User: What is the target, and where does the binder sit?

Advisor: The target is ribosome-binding factor A from Bacillota. The site combines a loop and its neighbouring surface with a helix near the C-terminus. All structures and outcomes here are model predictions, not experimental measurements.

User: The target sequence is MTRIRAQKVAEQMKKELADILQHELKDPRIGFVTITRVEVSGDLQHAKIYVSVYGPEAEKEATLGVLTKAAGFIRGEIARRLHMRMAPELVFRLDESGEYSERIEHVLKSLKENEAND

The starting two-helix minibinder is QSEEERELIEEMNERYKEYYRLMKKYGPKKLEEYKKKGSPDAELLEDLEVFAKFRIEIYEEALSQ

Predicted structure:
């Protein structure tokens, strides 16, 4: 029962977090970030939020730092959007796989190649 | 510290403006290619352009202060 509910909450959180990152966080130190995975504990008290940040290490560190400081604000937005009295506490982690960053790099390189051939 | 943050924001602004310029000029044709192939990179390209525009506005506002 709680495992299925935690999975549903994680899926809902992933969608809402993506929207919050794209439209709500106006801190200029945030770079190009996306949510790659959300894990919610069975008691719904804690969530690990894996993010991929495209760019140099300084930009990755700055982005993760801002998200961590904003965790309370983001948690409040999640609670409101999911109609929860208390959202899980959020911990942000960098996704070290690089898959999403590689996709972005490939797309941007293809545009640069079009310019070189133009 | 404040100078370091400003330098980071300036670098991001310049880099994302270059991405945005490329996406505006060459993105439409690349998007057609991705859609014809059924590639998920069509949606990625659209999202990158929207995100870049949003971040550039934020960076420029911060730098104007």

What happens with the binder mutations Arg15Met, Tyr16Lys and Asp41Asn?

Advisor: Arg15 and Asp41 form salt bridges with target Glu59 and Arg103 respectively, while Tyr16 lies against target Gly31 and Phe32. The variant is a far poorer predicted binder, so the start remains the working design. No reliable placement emerges; losing both salt bridges may contribute.

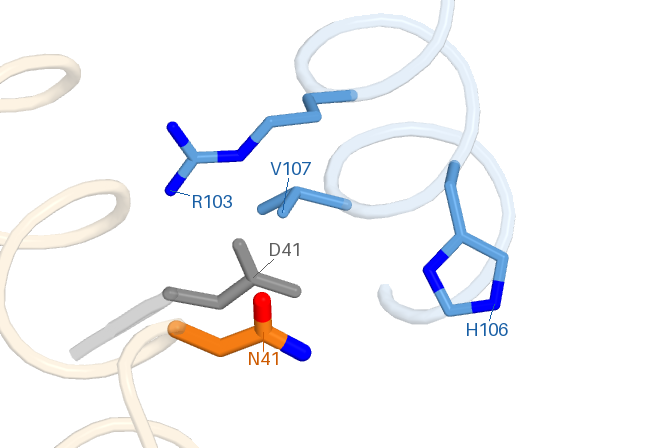
Asp41Asn is overlaid on the earlier pose near target Arg103, His106 and Val107, with the old side chain gray, the new orange and target residues blue. Throughout, dashed lines are the polar contacts of just the one model drawn; the text goes by what most predictions agree on, which may be fewer bonds.

User: What about Tyr26His?

Advisor: Tyr26 touches target Asn114 and Glu115 and hydrogen-bonds to target Asp118. Predicted binding is about the same. Histidine bonds to target Glu115 instead, plausibly an even trade. Like every tie or loss, it is set aside.

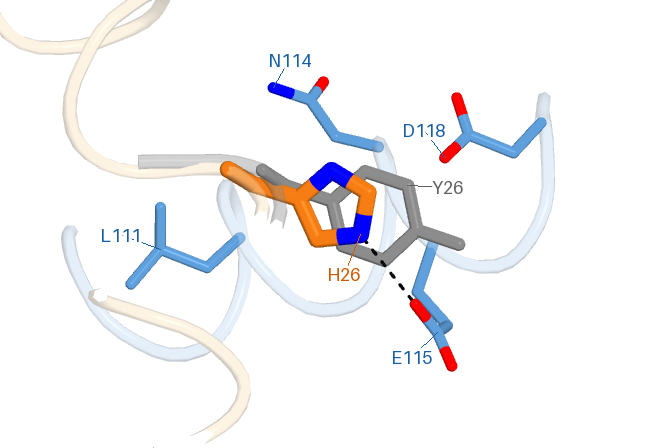
Tyr26His is shown beside target Asn114, Glu115 and Asp118.

User: And Tyr16Ala?

Advisor: Tyr16 hydrogen-bonds to the target's Glu59 and Phe32 backbone. Removing the ring leaves a comparable predicted binder. Alanine still touches target Phe32, now joined by binder Ala52, suggesting those bonds are dispensable.

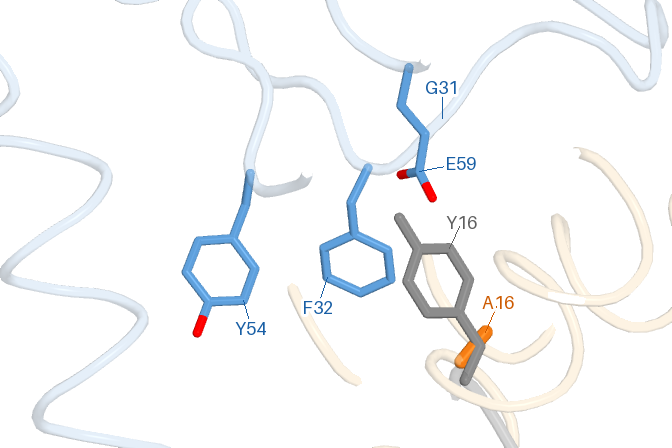
Tyr16Ala appears with target Gly31, Phe32 and Glu59.

User: How does Arg15Tyr fare?

Advisor: Arg15 rests against target Pro56 and pairs with target Glu59. This step gives a poorer predicted binder. The tyrosine hydrogen-bonds to target Tyr54, which loses its contact with binder Tyr19. A neutral ring probably cannot replace the charge pair.

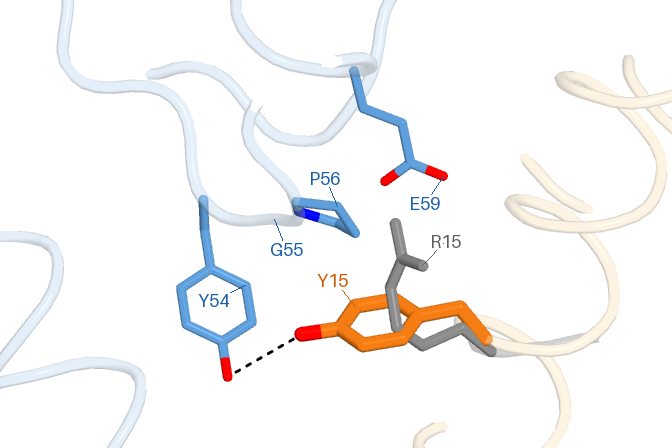
Arg15Tyr is drawn with target Tyr54, Pro56 and Glu59.

User: What if Met12Ala, Arg15Tyr and Leu22Phe come together?

Advisor: On the target, Met12 touches Arg29 and Glu59, Arg15 pairs with Glu59, and Leu22 meets Leu111, Lys112 and Glu115. The combination is a far poorer predicted binder. Alanine makes no lasting contact, tyrosine only grazes target Tyr54, and phenylalanine misses target Leu111. These losses may add up.

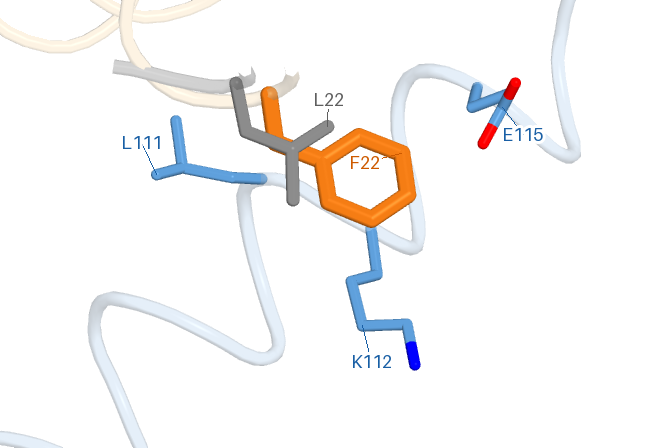
Leu22Phe is shown near target Leu111, Lys112 and Glu115.

User: And Tyr16Asn, Asp41Ile and Phe51Met?

Advisor: Both original rings contact target Phe32, and Asp41 pairs with target Arg103. The result is a poorer predicted binder. Methionine keeps its predecessor's contacts and adds target Leu21, but asparagine and isoleucine hardly reach the target. Target Arg103 loses both its salt bridge and its bond to binder Pro40's backbone, one possible cause.

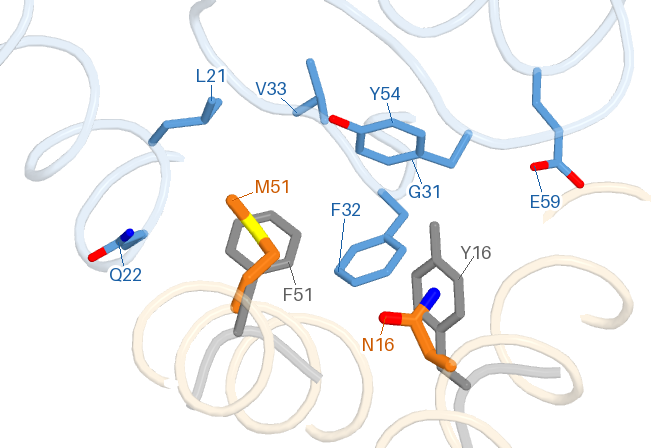
Phe51Met and Tyr16Asn appear with target Leu21, Gln22 and Phe32.

User: What does Leu48Phe do?

Advisor: Leu48 sits against the target's hydrophobic Phe32 and Ile104. Predicted binding hardly shifts. The larger ring also reaches target Tyr54 and Leu108, while binder Tyr16 loses its hydrogen bonds. Either hydrophobic side chain seems to suit this patch.

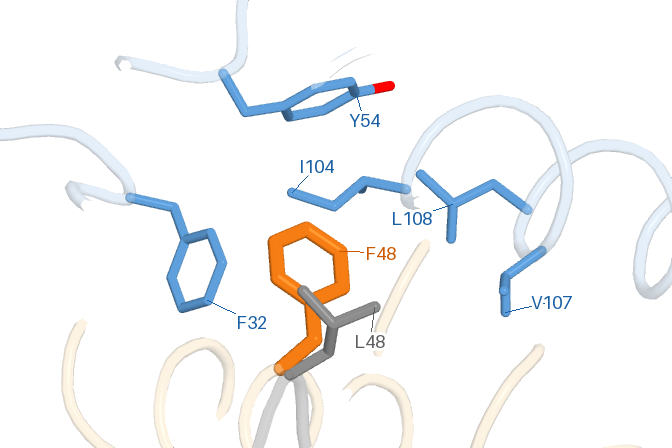
Leu48Phe is drawn among target Phe32, Tyr54, Ile104 and Leu108.

User: And Ile58Leu?

Advisor: Ile58 leans on the target loop at Lys26 and Pro28. The variant is a similar predicted binder. Leucine, equal in size, touches the same residues, so branching apparently matters little.

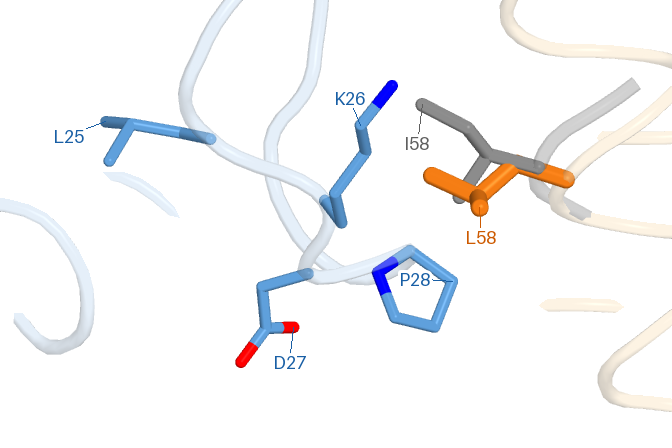
Ile58Leu is shown beside target Lys26 and Pro28.

User: What comes of Val50Lys?

Advisor: Val50 only brushes target Gln22. The mutation yields a better predicted binder, which becomes the working design. Lysine makes the same faint contact, so the contacts do not explain the gain.

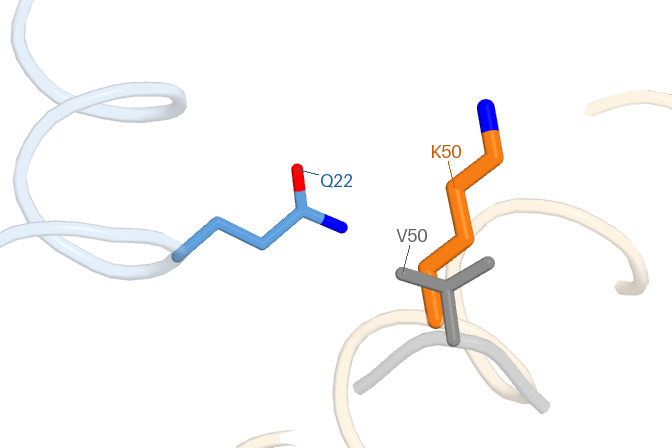
Val50Lys appears near target Gln22.

User: What about Arg15Ala, Tyr26Arg and Arg55His?

Advisor: Arg15 pairs with target Glu59, Tyr26 bonds to target Asp118, and Arg55 bonds to the target backbone at Leu25, Asp27 and Ile30. This is a far poorer predicted binder than the working design. The new arginine pairs with target Asp118, but alanine loses contact and histidine keeps only the bond to target Ile30. Those losses likely outweigh the added salt bridge.

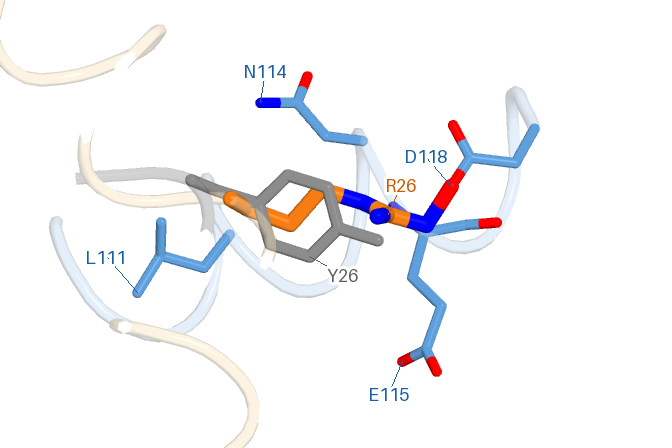
Tyr26Arg is drawn with target Leu111, Asn114, Glu115 and Asp118.

User: How does Tyr59Arg fare?

Advisor: Tyr59 touches target Pro28 and hydrogen-bonds to the backbone of target Ile30. A better predicted binder results, and the mutation joins Val50Lys in the working design. Arginine bonds to both residues' backbones, while binder Arg55 trades target Ile30 for Leu21. Arginine's multiple hydrogen-bond donors probably suit the loop's carbonyl oxygens.

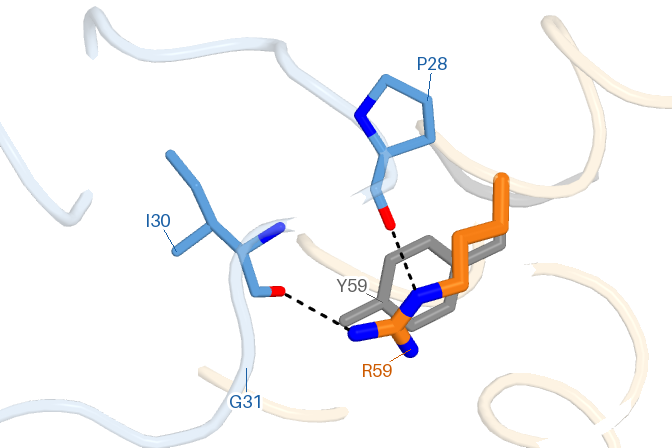
Tyr59Arg is shown with target Pro28, Ile30 and Gly31.

User: And Tyr16Lys, Glu18Gly and Leu48Pro?

Advisor: Tyr16 and Leu48 both contact target Phe32, and Glu18 lies near the like-charged target Glu115. Together the mutations make a far poorer predicted binder. Its position on the target is uncertain. Proline and glycine may destabilize the helices, and lysine brings charge to a hydrophobic patch.

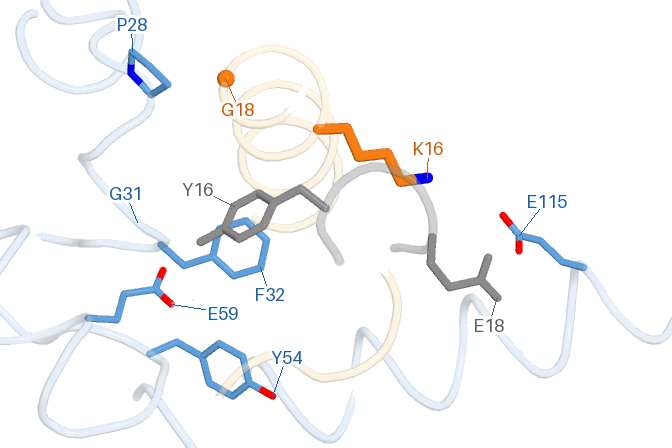
Tyr16Lys and Glu18Gly appear with target Phe32, Glu59 and Glu115.

User: What does Phe54Thr do?

Advisor: Binder Phe54 covers target Gln22 and His23. Predicted binding stays roughly level. Threonine merely skims target Gln22, suggesting the ring contributes little.

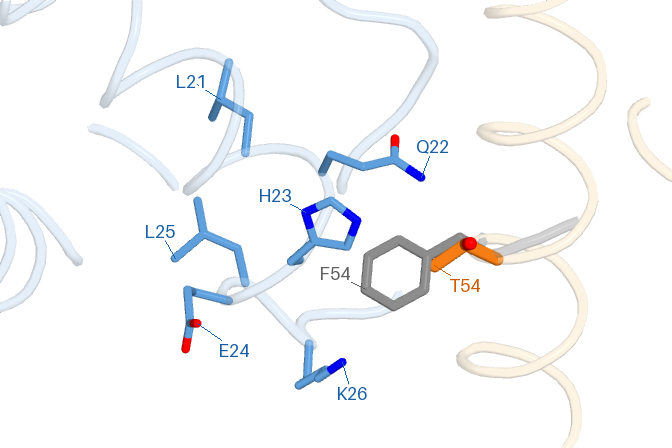
Phe54Thr is drawn beside target Gln22 and His23.

User: What about Tyr16Val, Phe54Glu and Ile58Met?

Advisor: On the target, Tyr16 meets Gly31 and Phe32, Phe54 meets Gln22 and His23, and Ile58 meets Lys26 and Pro28. This step produces a poorer predicted binder. Valine still touches target Phe32, glutamate makes scant contact, and methionine adds target Asp27. Losing two rings at once may matter, but no cause is isolated.

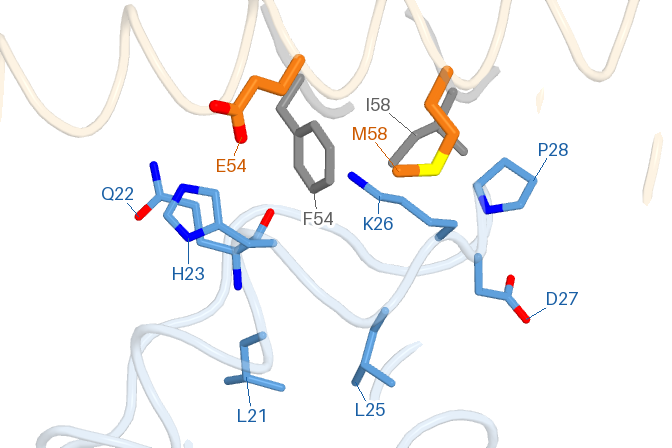
Ile58Met and Phe54Glu are shown with target Gln22, His23, Lys26 and Pro28.

User: And Arg55Tyr?

Advisor: Arg55 now bonds to the target backbone at Leu21 and Leu25 and touches target Ile30. With tyrosine, the design is a poorer predicted binder. The ring contacts target Pro28 and bonds to its backbone instead. One hydroxyl probably cannot match arginine's several donors.

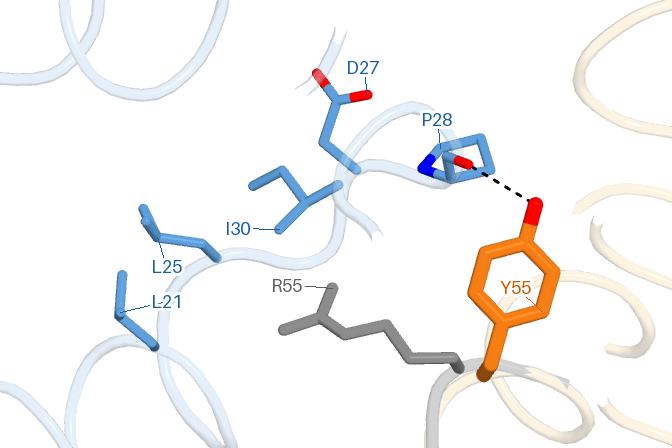
Arg55Tyr appears among target Leu21, Leu25, Pro28 and Ile30.

User: What does Tyr26His do in the current working design?

Advisor: Tyr26 still hydrogen-bonds to target Asp118. The two designs are comparable predicted binders. Histidine again bonds to target Glu115, which also pairs with binder Lys25, perhaps compensating.

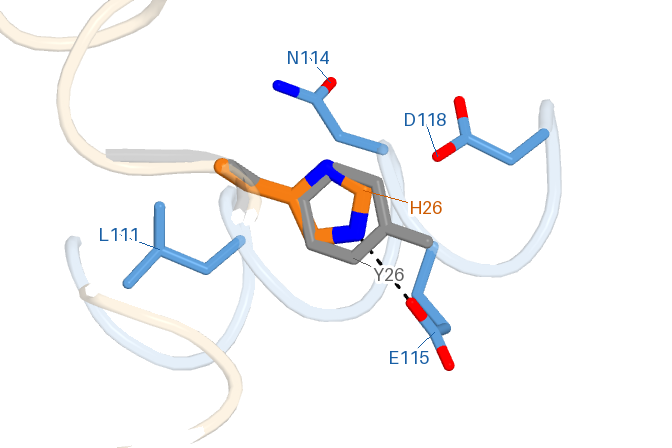
Tyr26His is drawn near target Asn114, Glu115 and Asp118.

User: And Tyr16Leu, Lys25His and Ile58Glu?

Advisor: Tyr16 contacts target Gly31 and Phe32, Lys25 grazes target Asp118, and Ile58 touches target Lys26 and Pro28. The outcome is a far poorer predicted binder. Leucine retains target Phe32, histidine has no stable partner, and glutamate bonds to target Asp27's backbone. Negative charge beside that aspartate may be costly, though the other mutations could contribute.

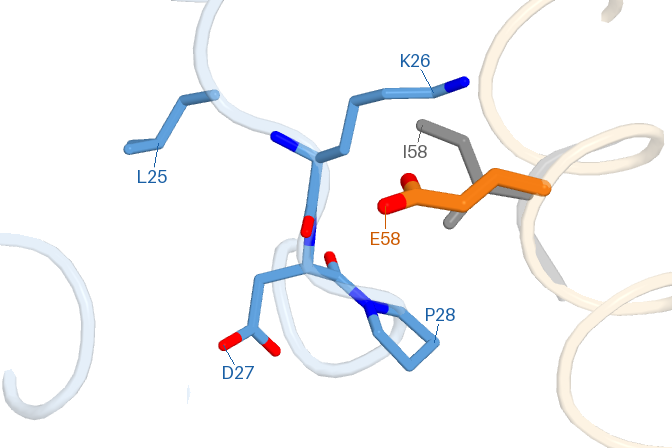
Ile58Glu is shown beside target Lys26, Asp27 and Pro28.

User: How about Phe54Tyr?

Advisor: Binder Phe54 lies against target Gln22 and His23. Predicted binding is essentially unchanged. Tyrosine keeps both contacts and bonds to target His23's backbone, perhaps just replacing a bond to water.

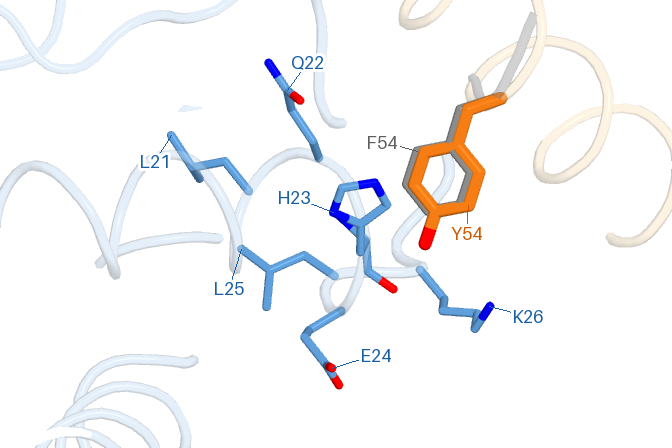
Phe54Tyr appears with target Gln22 and His23.

User: What about Gln1Met, Phe51Gln and Ile58Thr?

Advisor: Gln1 has no lasting target contact, Phe51 touches target Gln22 and Phe32, and Ile58 meets target Lys26 and Pro28. This variant is a better predicted binder and becomes the working design. The new glutamine keeps target Phe32 and hydrogen-bonds to the target's Tyr100 and Val33 backbone. Threonine adds target Asp27, while methionine stays uninvolved. The added bonds are a plausible reason, but no mutation can be credited alone.

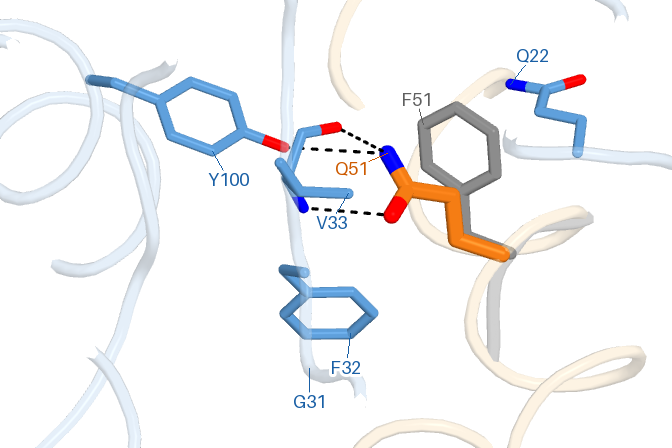
Phe51Gln is drawn with target Phe32, Val33 and Tyr100.

User: Which design ranks highest overall?

Advisor: The one carrying Gln1Met, Val50Lys, Phe51Gln, Ile58Thr and Tyr59Arg, a far better predicted binder than the start. Its sequence is MSEEERELIEEMNERYKEYYRLMKKYGPKKLEEYKKKGSPDAELLEDLEKQAKFRIETREEALSQ

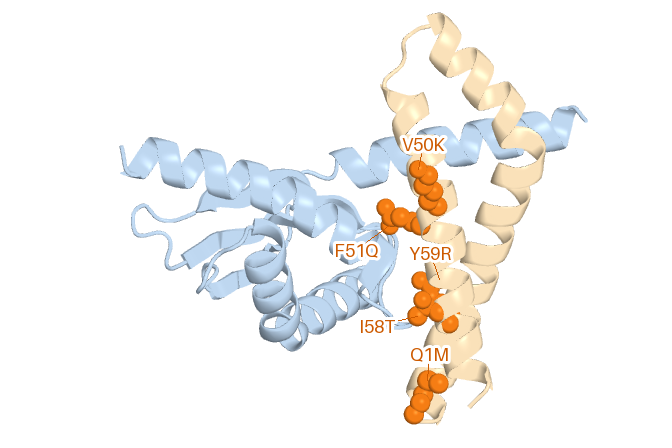
The final complex shows the target in pale blue, the binder in pale orange and side chains that differ from the start as orange spheres.

User: What does this target want from a binder?

Advisor: The predictions favor arginines at binder positions 55 and 59, donating hydrogen bonds to the backbone in and beside the target loop, and Arg15 paired with target Glu59. They also favor binder Lys50, for unclear reasons, and Gln51 with Thr58 and Met1 as a set.

Less directly, they support binder Asp41 opposite target Arg103, and hydrophobic side chains at positions 22, 44 and 48 against target Leu111, Ile104 and Phe32. Binder positions 16, 26 and 54 tolerate the single substitutions tried, without predicted gain.

The predictions argue against replacing binder Arg15 or Arg55. From combined mutations only, they also discourage helix-breaking residues, lysine at position 16 and acidic side chains at 54 or 58.